# Designing a minibinder for the DeaD helicase

The target is the helicase ATP-binding domain of the ATP-dependent RNA helicase DeaD from Escherichia coli.

Target sequence: IPHLLNGRDVLGMAQTGSGKTAAFSLPLLQNLDPELKAPQILVLAPTRELAVQVAEAMTDFSKHMRGVNVVALYGGQRYDVQLRALRQGPQIVVGTPGRLLDHLKRGTLDLSKLSGLVLDEADEMLRMGFIEDVETIMAQIPEGHQTALFSATMPEAIRRITRRFMKEPQEV

Starting binder sequence: SHLSKESQRTFKAMLRLLLRLVEALPDTPENRRVAAAIREAIRIVESGRGSRQAMWERISELAEDVLRLLREDREARAAAQQ

A model of the two together, with the target as the first chain:
């Protein structure tokens, strides 16, 4: 199974858009097991709008892959709607940190099969006060996953995350 | 500078996925232009020329083009159903 950039974690210091996030997720889609109905790719985004945009892009890119489902999870949705979507076994989960952490705490989201994590607009997640939630989520992911972090700026709080959670990341 | 064999495999796989998506769309001049750009990027990756950074930027541009084409096709098909 090919790894994104030799299996190394990736650090992208550029203004992001849905295309860049989706492009860096493409190798993860190639490695996805459609028959494993559990989260394999997780994308963290700072806002509902970005989470929806990224989920739509990944749905479009995976449209030809039979049995692959993408779900967007963010605050303001009813939990019963989200639980029904999660029972379908989506392999790709995109969401905002607070709602994702709520699902982890409730046991309705299980990251034990995760192979890829994408942090989109990490500096914006810091500005919105999500960094502690992000760190809590990252601490629950099994070893051996690949992390990609994208941020337009790299303030010290984000640099600490790269040092703590990423291993010799490739800067792109 | 040049790309490692692992980078070449990874970038080629990404570009082939994009190409399949465009080839499934109607045969229009714009879709042909984007498909041609993807094929040229594949040739560059296969040559090993360039840097990882330059190829990531190129793939990002092509992915955005493909996403736009997919959205336009979805909208055109929805309009035709009305």
């Amino acid at each position: 199974i090919p790894h994104l950039l030799n299996g190394r974690d990736v650090l992208g210091m550029a203004q992001t858009g849905s295309g860049k996030t989706a492009a860096f997720s493409l190798p993860l889609l190639q490695n996805l097991d459609p028959e494993l109905k559990a989260p394999q790719i997780l994308v963290l985004a700072p806002t509902r709008e970005l989470a929806v945009q990224v989920a739509e892009a990944m749905t479009d890119f995976s449209k030809h892959m039979r049995g692959v489902n993408v779900v967007a999870l963010y605050g303001g949705q009813r939990y019963d709607v989200q639980l029904r979507a999660l029972r379908q076994g989506p392999q790709i989960v995109v969401g905002t940190p607070g709602r994702l952490l709520d699902h982890l705490k409730r046991g309705t989201l299980d990251l034990s099969k995760l192979s890829g994590l994408v942090l989109d607009e990490a500096d914006e997640m810091l500005r919105m006060g999500f960094i502690e939630d992000v760190e809590t989520i990252m601490a629950q992911i099994p070893e051996g996953h690949q992390t990609a972090l994208f941020s337009a700026t790299m303030p010290e709080a984000i640099r600490r995350i790269t040092r703590r959670f990423m291993k010799e990341p490739q800067e792109v | 500078s040049h790309l490692s064999k692992e980078s070449q495999r990874t970038f080629k796989a990404m570009l082939r996925l994009l190409l399949r998506l465009v080839e499934a769309l109607p045969d229009t001049p714009e879709n042909r232009r984007v498909a041609a750009a993807i094929r040229e990027a594949i040739r560059i990756v296969e040559s090993g020329r360039g840097s990882r950074q330059a190829m990531w930027e190129r793939i990002s541009e092509l992915a955005e083009d493909v996403l736009r084409l997919l959205r336009e096709d979805r909208e055109a098909r929805a309009a035709a159903q009305q």

All structures and changes in binding described here are computed predictions, not laboratory measurements.

## Trial 1: S7T, W56V and L67A

If the binder undergoes S7T, W56V and L67A, its complex with the target is predicted to form less readily. The starting design remains the reference, the best design so far, on which each trial builds.

On the binder's third helix, W56 rests against target residues L4, L5, F24 and V172, while L67 meets the target's A57 and F61. S7, on the first helix, has no consistent partner. The variant cannot be placed reliably on the target. Shrinking two hydrophobic side chains plausibly leaves both patches poorly covered, though no single change can be blamed.

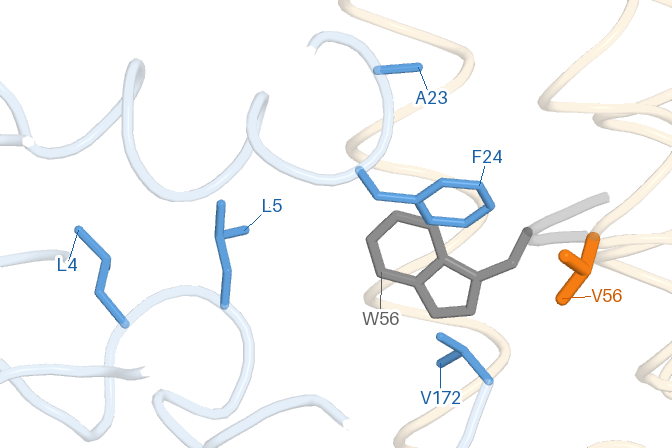
W56V near target L4, L5, F24 and V172, with the old side chain in gray, the new one in orange and target residues in blue. Dashes in these pictures mark polar contacts in a single prediction; the text counts only contacts that most of the models share.

## Trial 2: R52N

The sequence containing R52N is predicted to bind the target more tightly and becomes the reference.

On the third helix, R52 only grazes target Q170, and asparagine makes similarly faint contact with target N6 and Q170. Elsewhere, binder R20 gains contact with target H64. The change swaps a long, positive side chain for a short, neutral one at the edge of the interface, but these contacts do not clearly explain the gain.

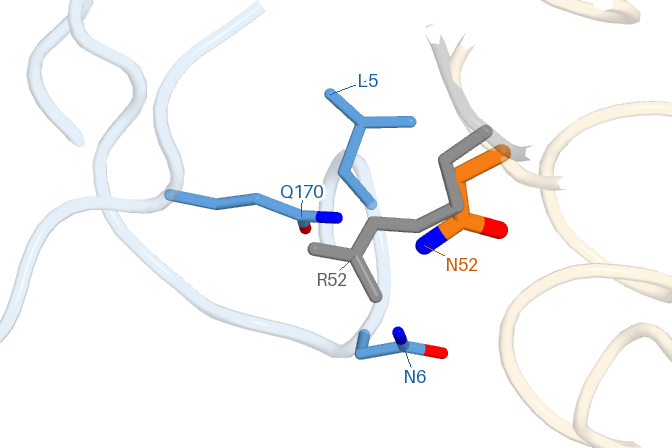
R52N beside target L5, N6 and Q170.

## Trial 3: W56F

W56F seems to help predicted binding, and it is carried forward.

In the reference, tryptophan touches target L4, A23 and F24. Phenylalanine keeps these partners and adds target K20, F150 and V172, suggesting that its smaller, wholly nonpolar ring settles further into this largely hydrophobic site. Binder N52 and Q53 also gain contact with target L5 and V172 respectively, and binder A13 forms a backbone hydrogen bond to target Q30. Binder A63, however, loses target A23.

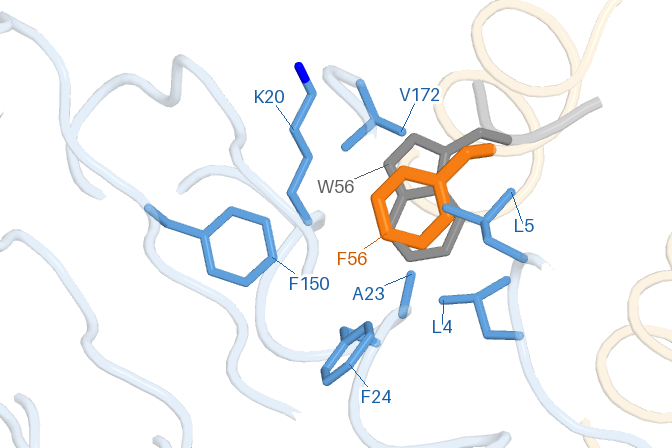
W56F among target L4, K20, A23, F24, F150 and V172.

## Trial 4: R74Q

R74Q is predicted to render the binder far less potent at binding the target, so the reference keeps its arginine.

R74, late in the third helix, forms a salt bridge with target D60. Glutamine can make hydrogen bonds, but it is shorter and has no positive charge to pair with aspartate. No dependable bound arrangement emerges for the variant. Because this change comes alone, it shows that the position matters, most likely through that charge pair.

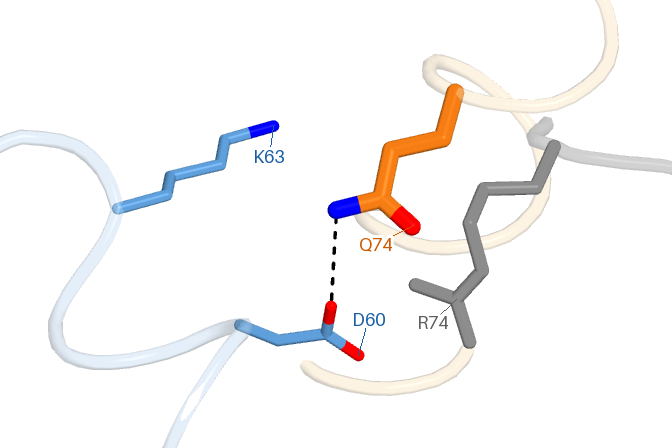
R74Q with target D60 and K63.

## Trial 5: E6S, A13E and L67F

Against the reference, the variant with E6S, A13E and L67F loses heavily on predicted affinity and is set aside.

Beforehand, binder E6 touches target N6, binder A13 makes its backbone hydrogen bond to target Q30, and binder L67 lies against target A57 and F61. The variant's placement is too uncertain to read new contacts. A rigid ring may crowd the space that leucine fills, or glutamate at 13 may bring charge too close to the target surface. The trial cannot separate these possibilities from the loss of E6.

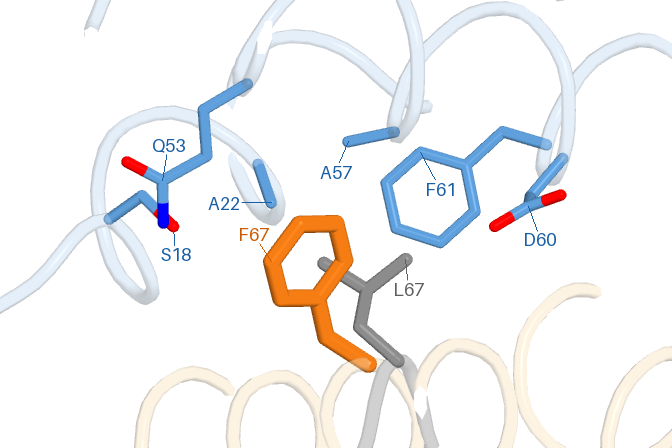
L67F near target A57, D60 and F61.

## Trial 6: M14F and F56Y

With M14F and F56Y, interaction with the target is expected to be strongly disfavoured. Neither change is kept.

On the first helix, phenylalanine at 14 retains methionine's contacts with target L26 and P27 and adds A23. Tyrosine at 56 keeps target F24 and V172 but loses L4, K20, A23 and F150. The contacts that binder A13, N52 and Q53 gained in trial 3 also vanish. Burying a hydroxyl without a hydrogen-bond partner is costly, which could explain tyrosine's retreat, although the ring at 14 may contribute.

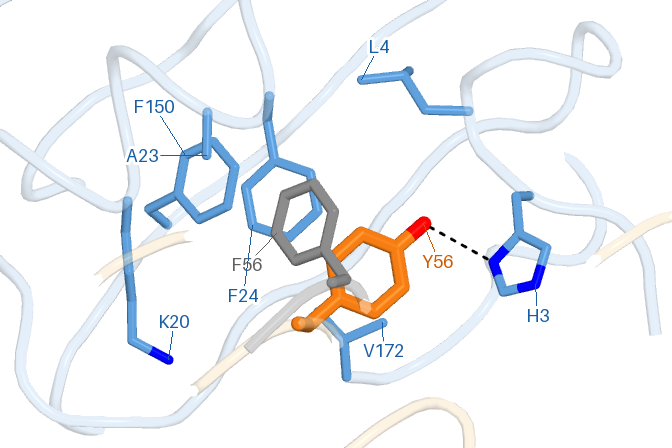
F56Y among target L4, K20, A23, F24, F150 and V172.

## Trial 7: T10I, M14P and L17A

If the binder takes on T10I, M14P and L17A, the complex is predicted to form more readily. All three first-helix changes enter the reference.

The binder shifts on the target. Position 10 leaves target L4 for V10, Q170 and V172, a strand surface whose valines suit isoleucine. Position 14 moves from target L26 and P27 to A23 and F24. Alanine at 17 sits against target L26, which leucine only brushed. Binder E6 trades target N6 for Q170, and binder F11 and L21 gain target F24 and L26 respectively. Binder A13 loses its hydrogen bond, and N52 its contact with target L5.

Proline usually disrupts helices because it lacks a backbone amide hydrogen. Here the smaller side chains at 14 and 17 may let the helix reseat itself, but the credit belongs to the three changes together.

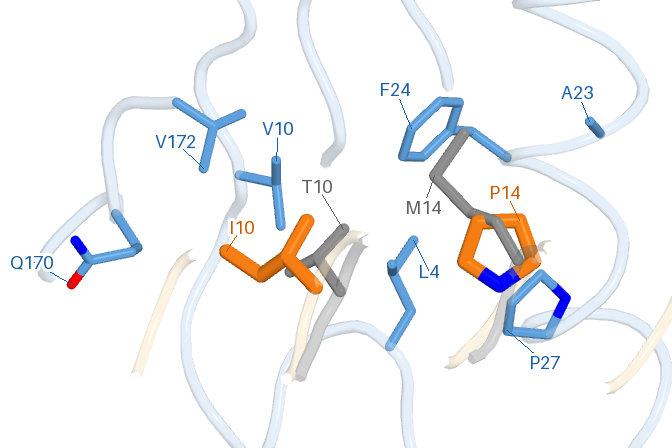
T10I and M14P, with the old binder laid onto the new pose, near target V10, A23, F24, Q170 and V172.

## Trial 8: E57D

The sequence containing E57D is predicted to bind about as tightly as the reference, which stays unchanged.

Neither side chain holds a consistent target contact from this third-helix position in this comparison. Aspartate preserves the negative charge while removing one methylene group, so the target probably encounters little difference.

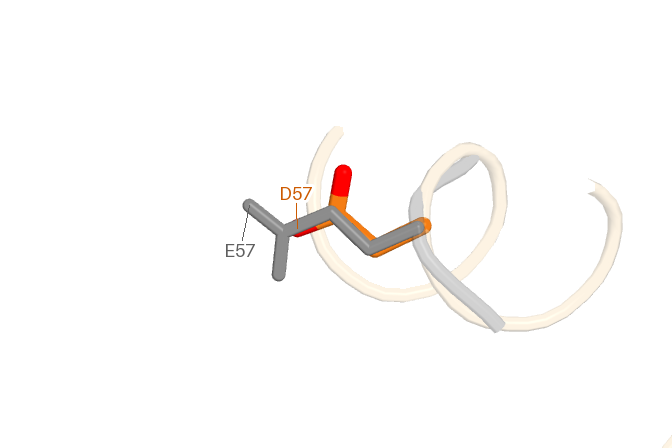
E57D, with no target residue close enough to be drawn.

## Trial 9: E6M, R71K and R74K

Together, E6M, R71K and R74K seem to hurt predicted binding, and they are dropped.

Methionine at 6 keeps target Q170 and adds L5. On the third helix, R71 and R74 both form salt bridges with target D60, and neither lysine does. Binder K71 has no lasting partner, while K74 merely skims target K63, a like charge that R74 also sits near. Binder L67 loses target D60 too. Keeping the charge is apparently not enough: arginine's longer reach and broad, hydrogen-bonding guanidinium group may be what engages this aspartate.

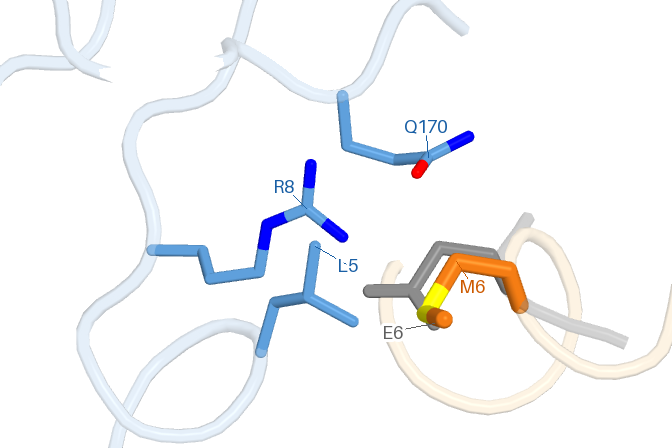
E6M beside target L5, R8 and Q170.

## Trial 10: A63L and R71K

A63L and R71K render the binder far less potent in predicted binding, leaving the reference in place.

A63, on the third helix, lies against target G19, whereas leucine reaches target A23 and F61. Lysine at 71 again loses the salt bridge to target D60. Binder I10 gains target F24, but binder L18 and L67 lose target F61 and D60 respectively. Alanine facing glycine allows two helices to approach closely, so leucine may act as a wedge, though its effect is not isolated.

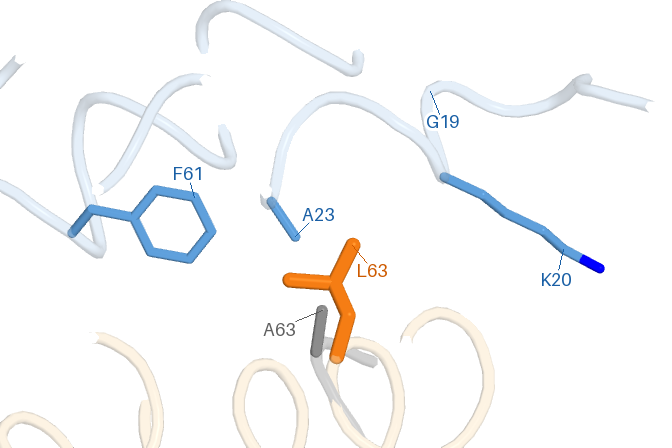
A63L near target G19, K20, A23 and F61.

## Trial 11: P14R

Against the reference, the P14R variant loses by a wide margin on computed affinity. Proline stays.

Proline nestles against target A23 and F24. Arginine gives up A23, touches target F24 and P27, and donates a hydrogen bond to the F24 backbone. Although binder E6 gains target R8, binder I10, L21 and F56 lose target V10, L26 and G12 respectively. A long, charged side chain in this nonpolar spot appears to disturb the wider fit more than a hydrogen bond can repay.

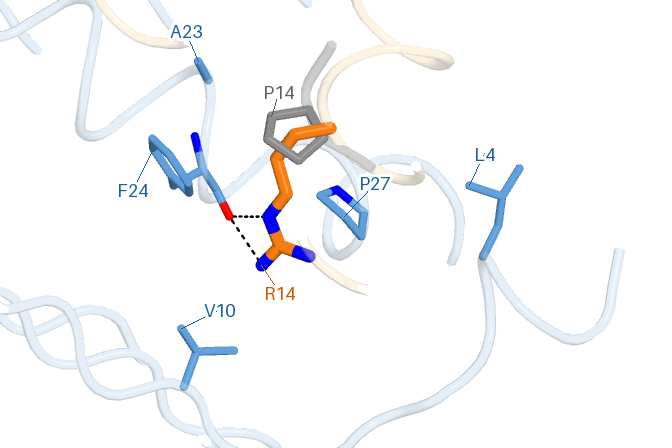
P14R beside target A23, F24 and P27.

## Trial 12: F11L, L18N and F56A

With F11L, L18N and F56A, the modelled interaction is strongly disfavoured, and the reference stands.

Binder F11's contact with target F24 fades with leucine, as do binder L18's contacts with target L26 and F61 with polar asparagine. Alanine at 56 retains target F24 and V172 but no longer reaches G12, A14, K20 or F150. Binder E6 and I10 also lose strand contacts. New third-helix contacts around target G19 and A23 do not compensate, probably because so much hydrophobic surface is removed at once.

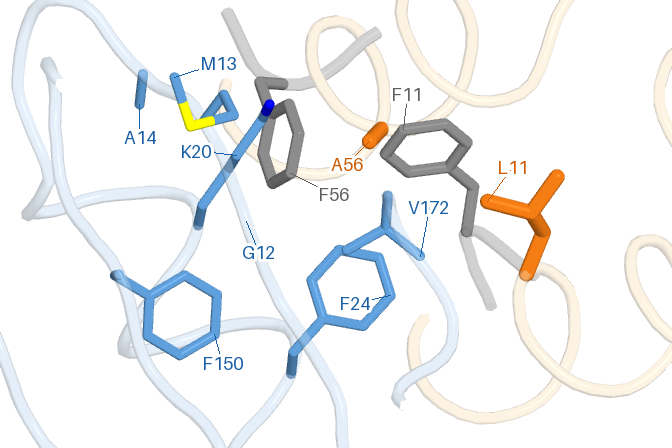
F56A and F11L near target G12, A14, K20, F24, F150 and V172.

## Trial 13: F56M

If the binder undergoes F56M, the complex is expected to form about as readily. The reference retains phenylalanine.

Methionine preserves contact with target A14, K20, F24 and F150 while losing G12 and V172. An aromatic ring therefore seems dispensable, provided a nonpolar side chain of similar size reaches into the site.

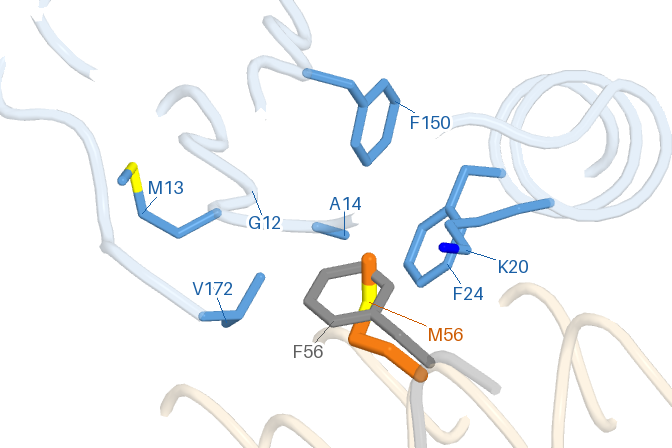
F56M among target G12, A14, K20, F24, F150 and V172.

## Trial 14: S7A and S60G

The sequence containing S7A and S60G is predicted to bind more tightly and becomes the reference.

Serine at 7 grazes target E171 and V172, and alanine grazes only V172. On the third helix, S60 leans on target K20, which glycine scarcely reaches. No added contact explains the gain. Alanine may stabilize the first helix, or glycine may leave more room beside target K20, but neither idea is tested alone.

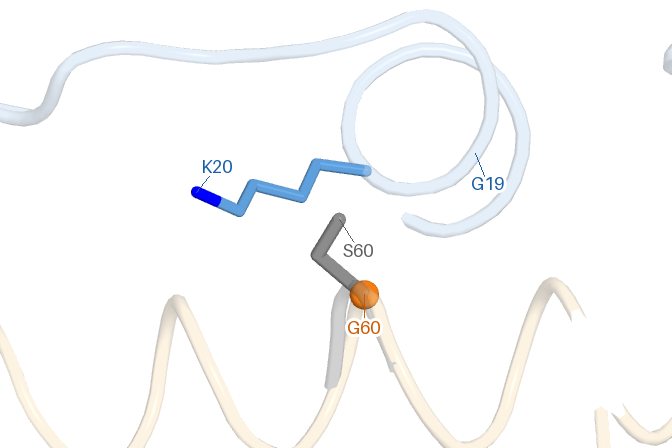
S60G beside target G19 and K20.

## Trial 15: I10T, N52R and G60V

Combined, I10T, N52R and G60V seem to hurt predicted binding badly, and none is adopted.

Threonine at 10 keeps target Q170 but loses V10 and V172. Binder N52's contact with target V172 gives way to arginine's glancing contacts with target Q170, E171 and V172. Valine at 60 presses against target K20. Among other rearrangements, binder E6 gains a salt bridge with target R8, while binder P14 and L21 lose target A23 and L26 respectively. Weaker hydrophobic contact at 10 and extra bulk at 52 or 60 could all contribute.

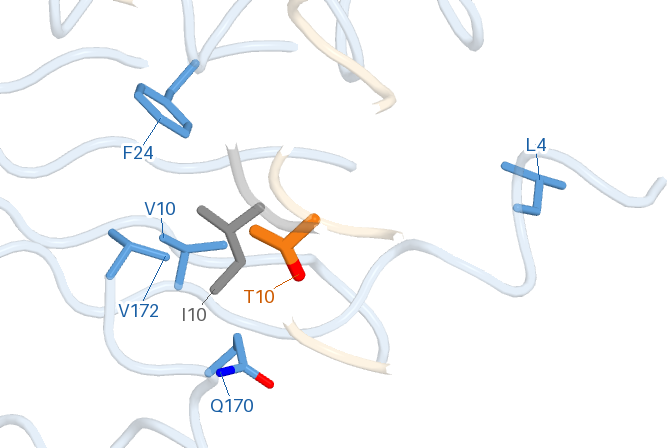
I10T near target V10, F24, Q170 and V172.

## Trial 16: R9K

R9K leaves the binder about equally potent in predicted binding and is not carried forward.

On the first helix, R9 touches target L5, while lysine only brushes target L5 and N6. This arginine has no salt bridge to lose, which may explain why lysine is tolerated here.

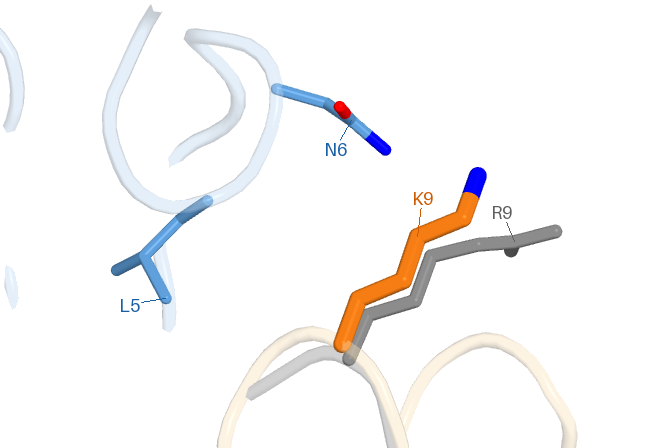
R9K beside target L5 and N6.

## What this target wants from a binder

The best design comes from trial 14 and carries S7A, T10I, M14P, L17A, R52N, W56F and S60G. It is predicted to bind far better than the starting design, with a confidently modelled interface.

Final binder sequence: SHLSKEAQRIFKAPLRALLRLVEALPDTPENRRVAAAIREAIRIVESGRGSNQAMFERIGELAEDVLRLLREDREARAAAQQ

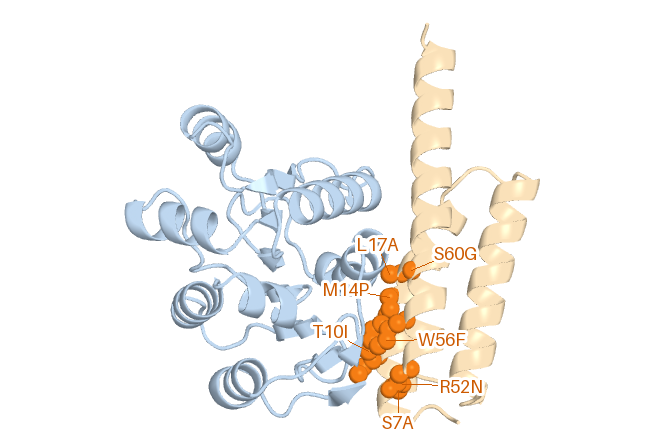
The whole final complex, with the target in pale blue, the binder in pale orange and side chains that differ from the start as orange spheres.

The predictions favour a hydrophobic centre around target F24, F150 and V172, filled by phenylalanine or methionine at binder position 56 and flanked by binder F11 and I59. Tryptophan does less well than phenylalanine, and variants with valine, alanine or tyrosine at 56 all lose ground, though always alongside other changes.

On the binder's first helix, they favour I10, P14 and A17 as a set: a branched hydrophobe against target V10 and V172, followed by compact residues against target A23, F24 and L26. Arginine at 14 is best avoided. Binder leucines 18, 21, 67 and 70 provide nonpolar cover for target F61.

On the binder's third helix, they favour arginine at 74, and probably at 71, to pair with target D60, along with asparagine over arginine at 52. Small residues at 60 and 63, facing target K20 and G19, appear preferable to bulky ones, although that evidence comes from combined changes. Conservative substitutions at binder positions 9 and 57 make little predicted difference, even though E57 forms a salt bridge with target K20 in the final model.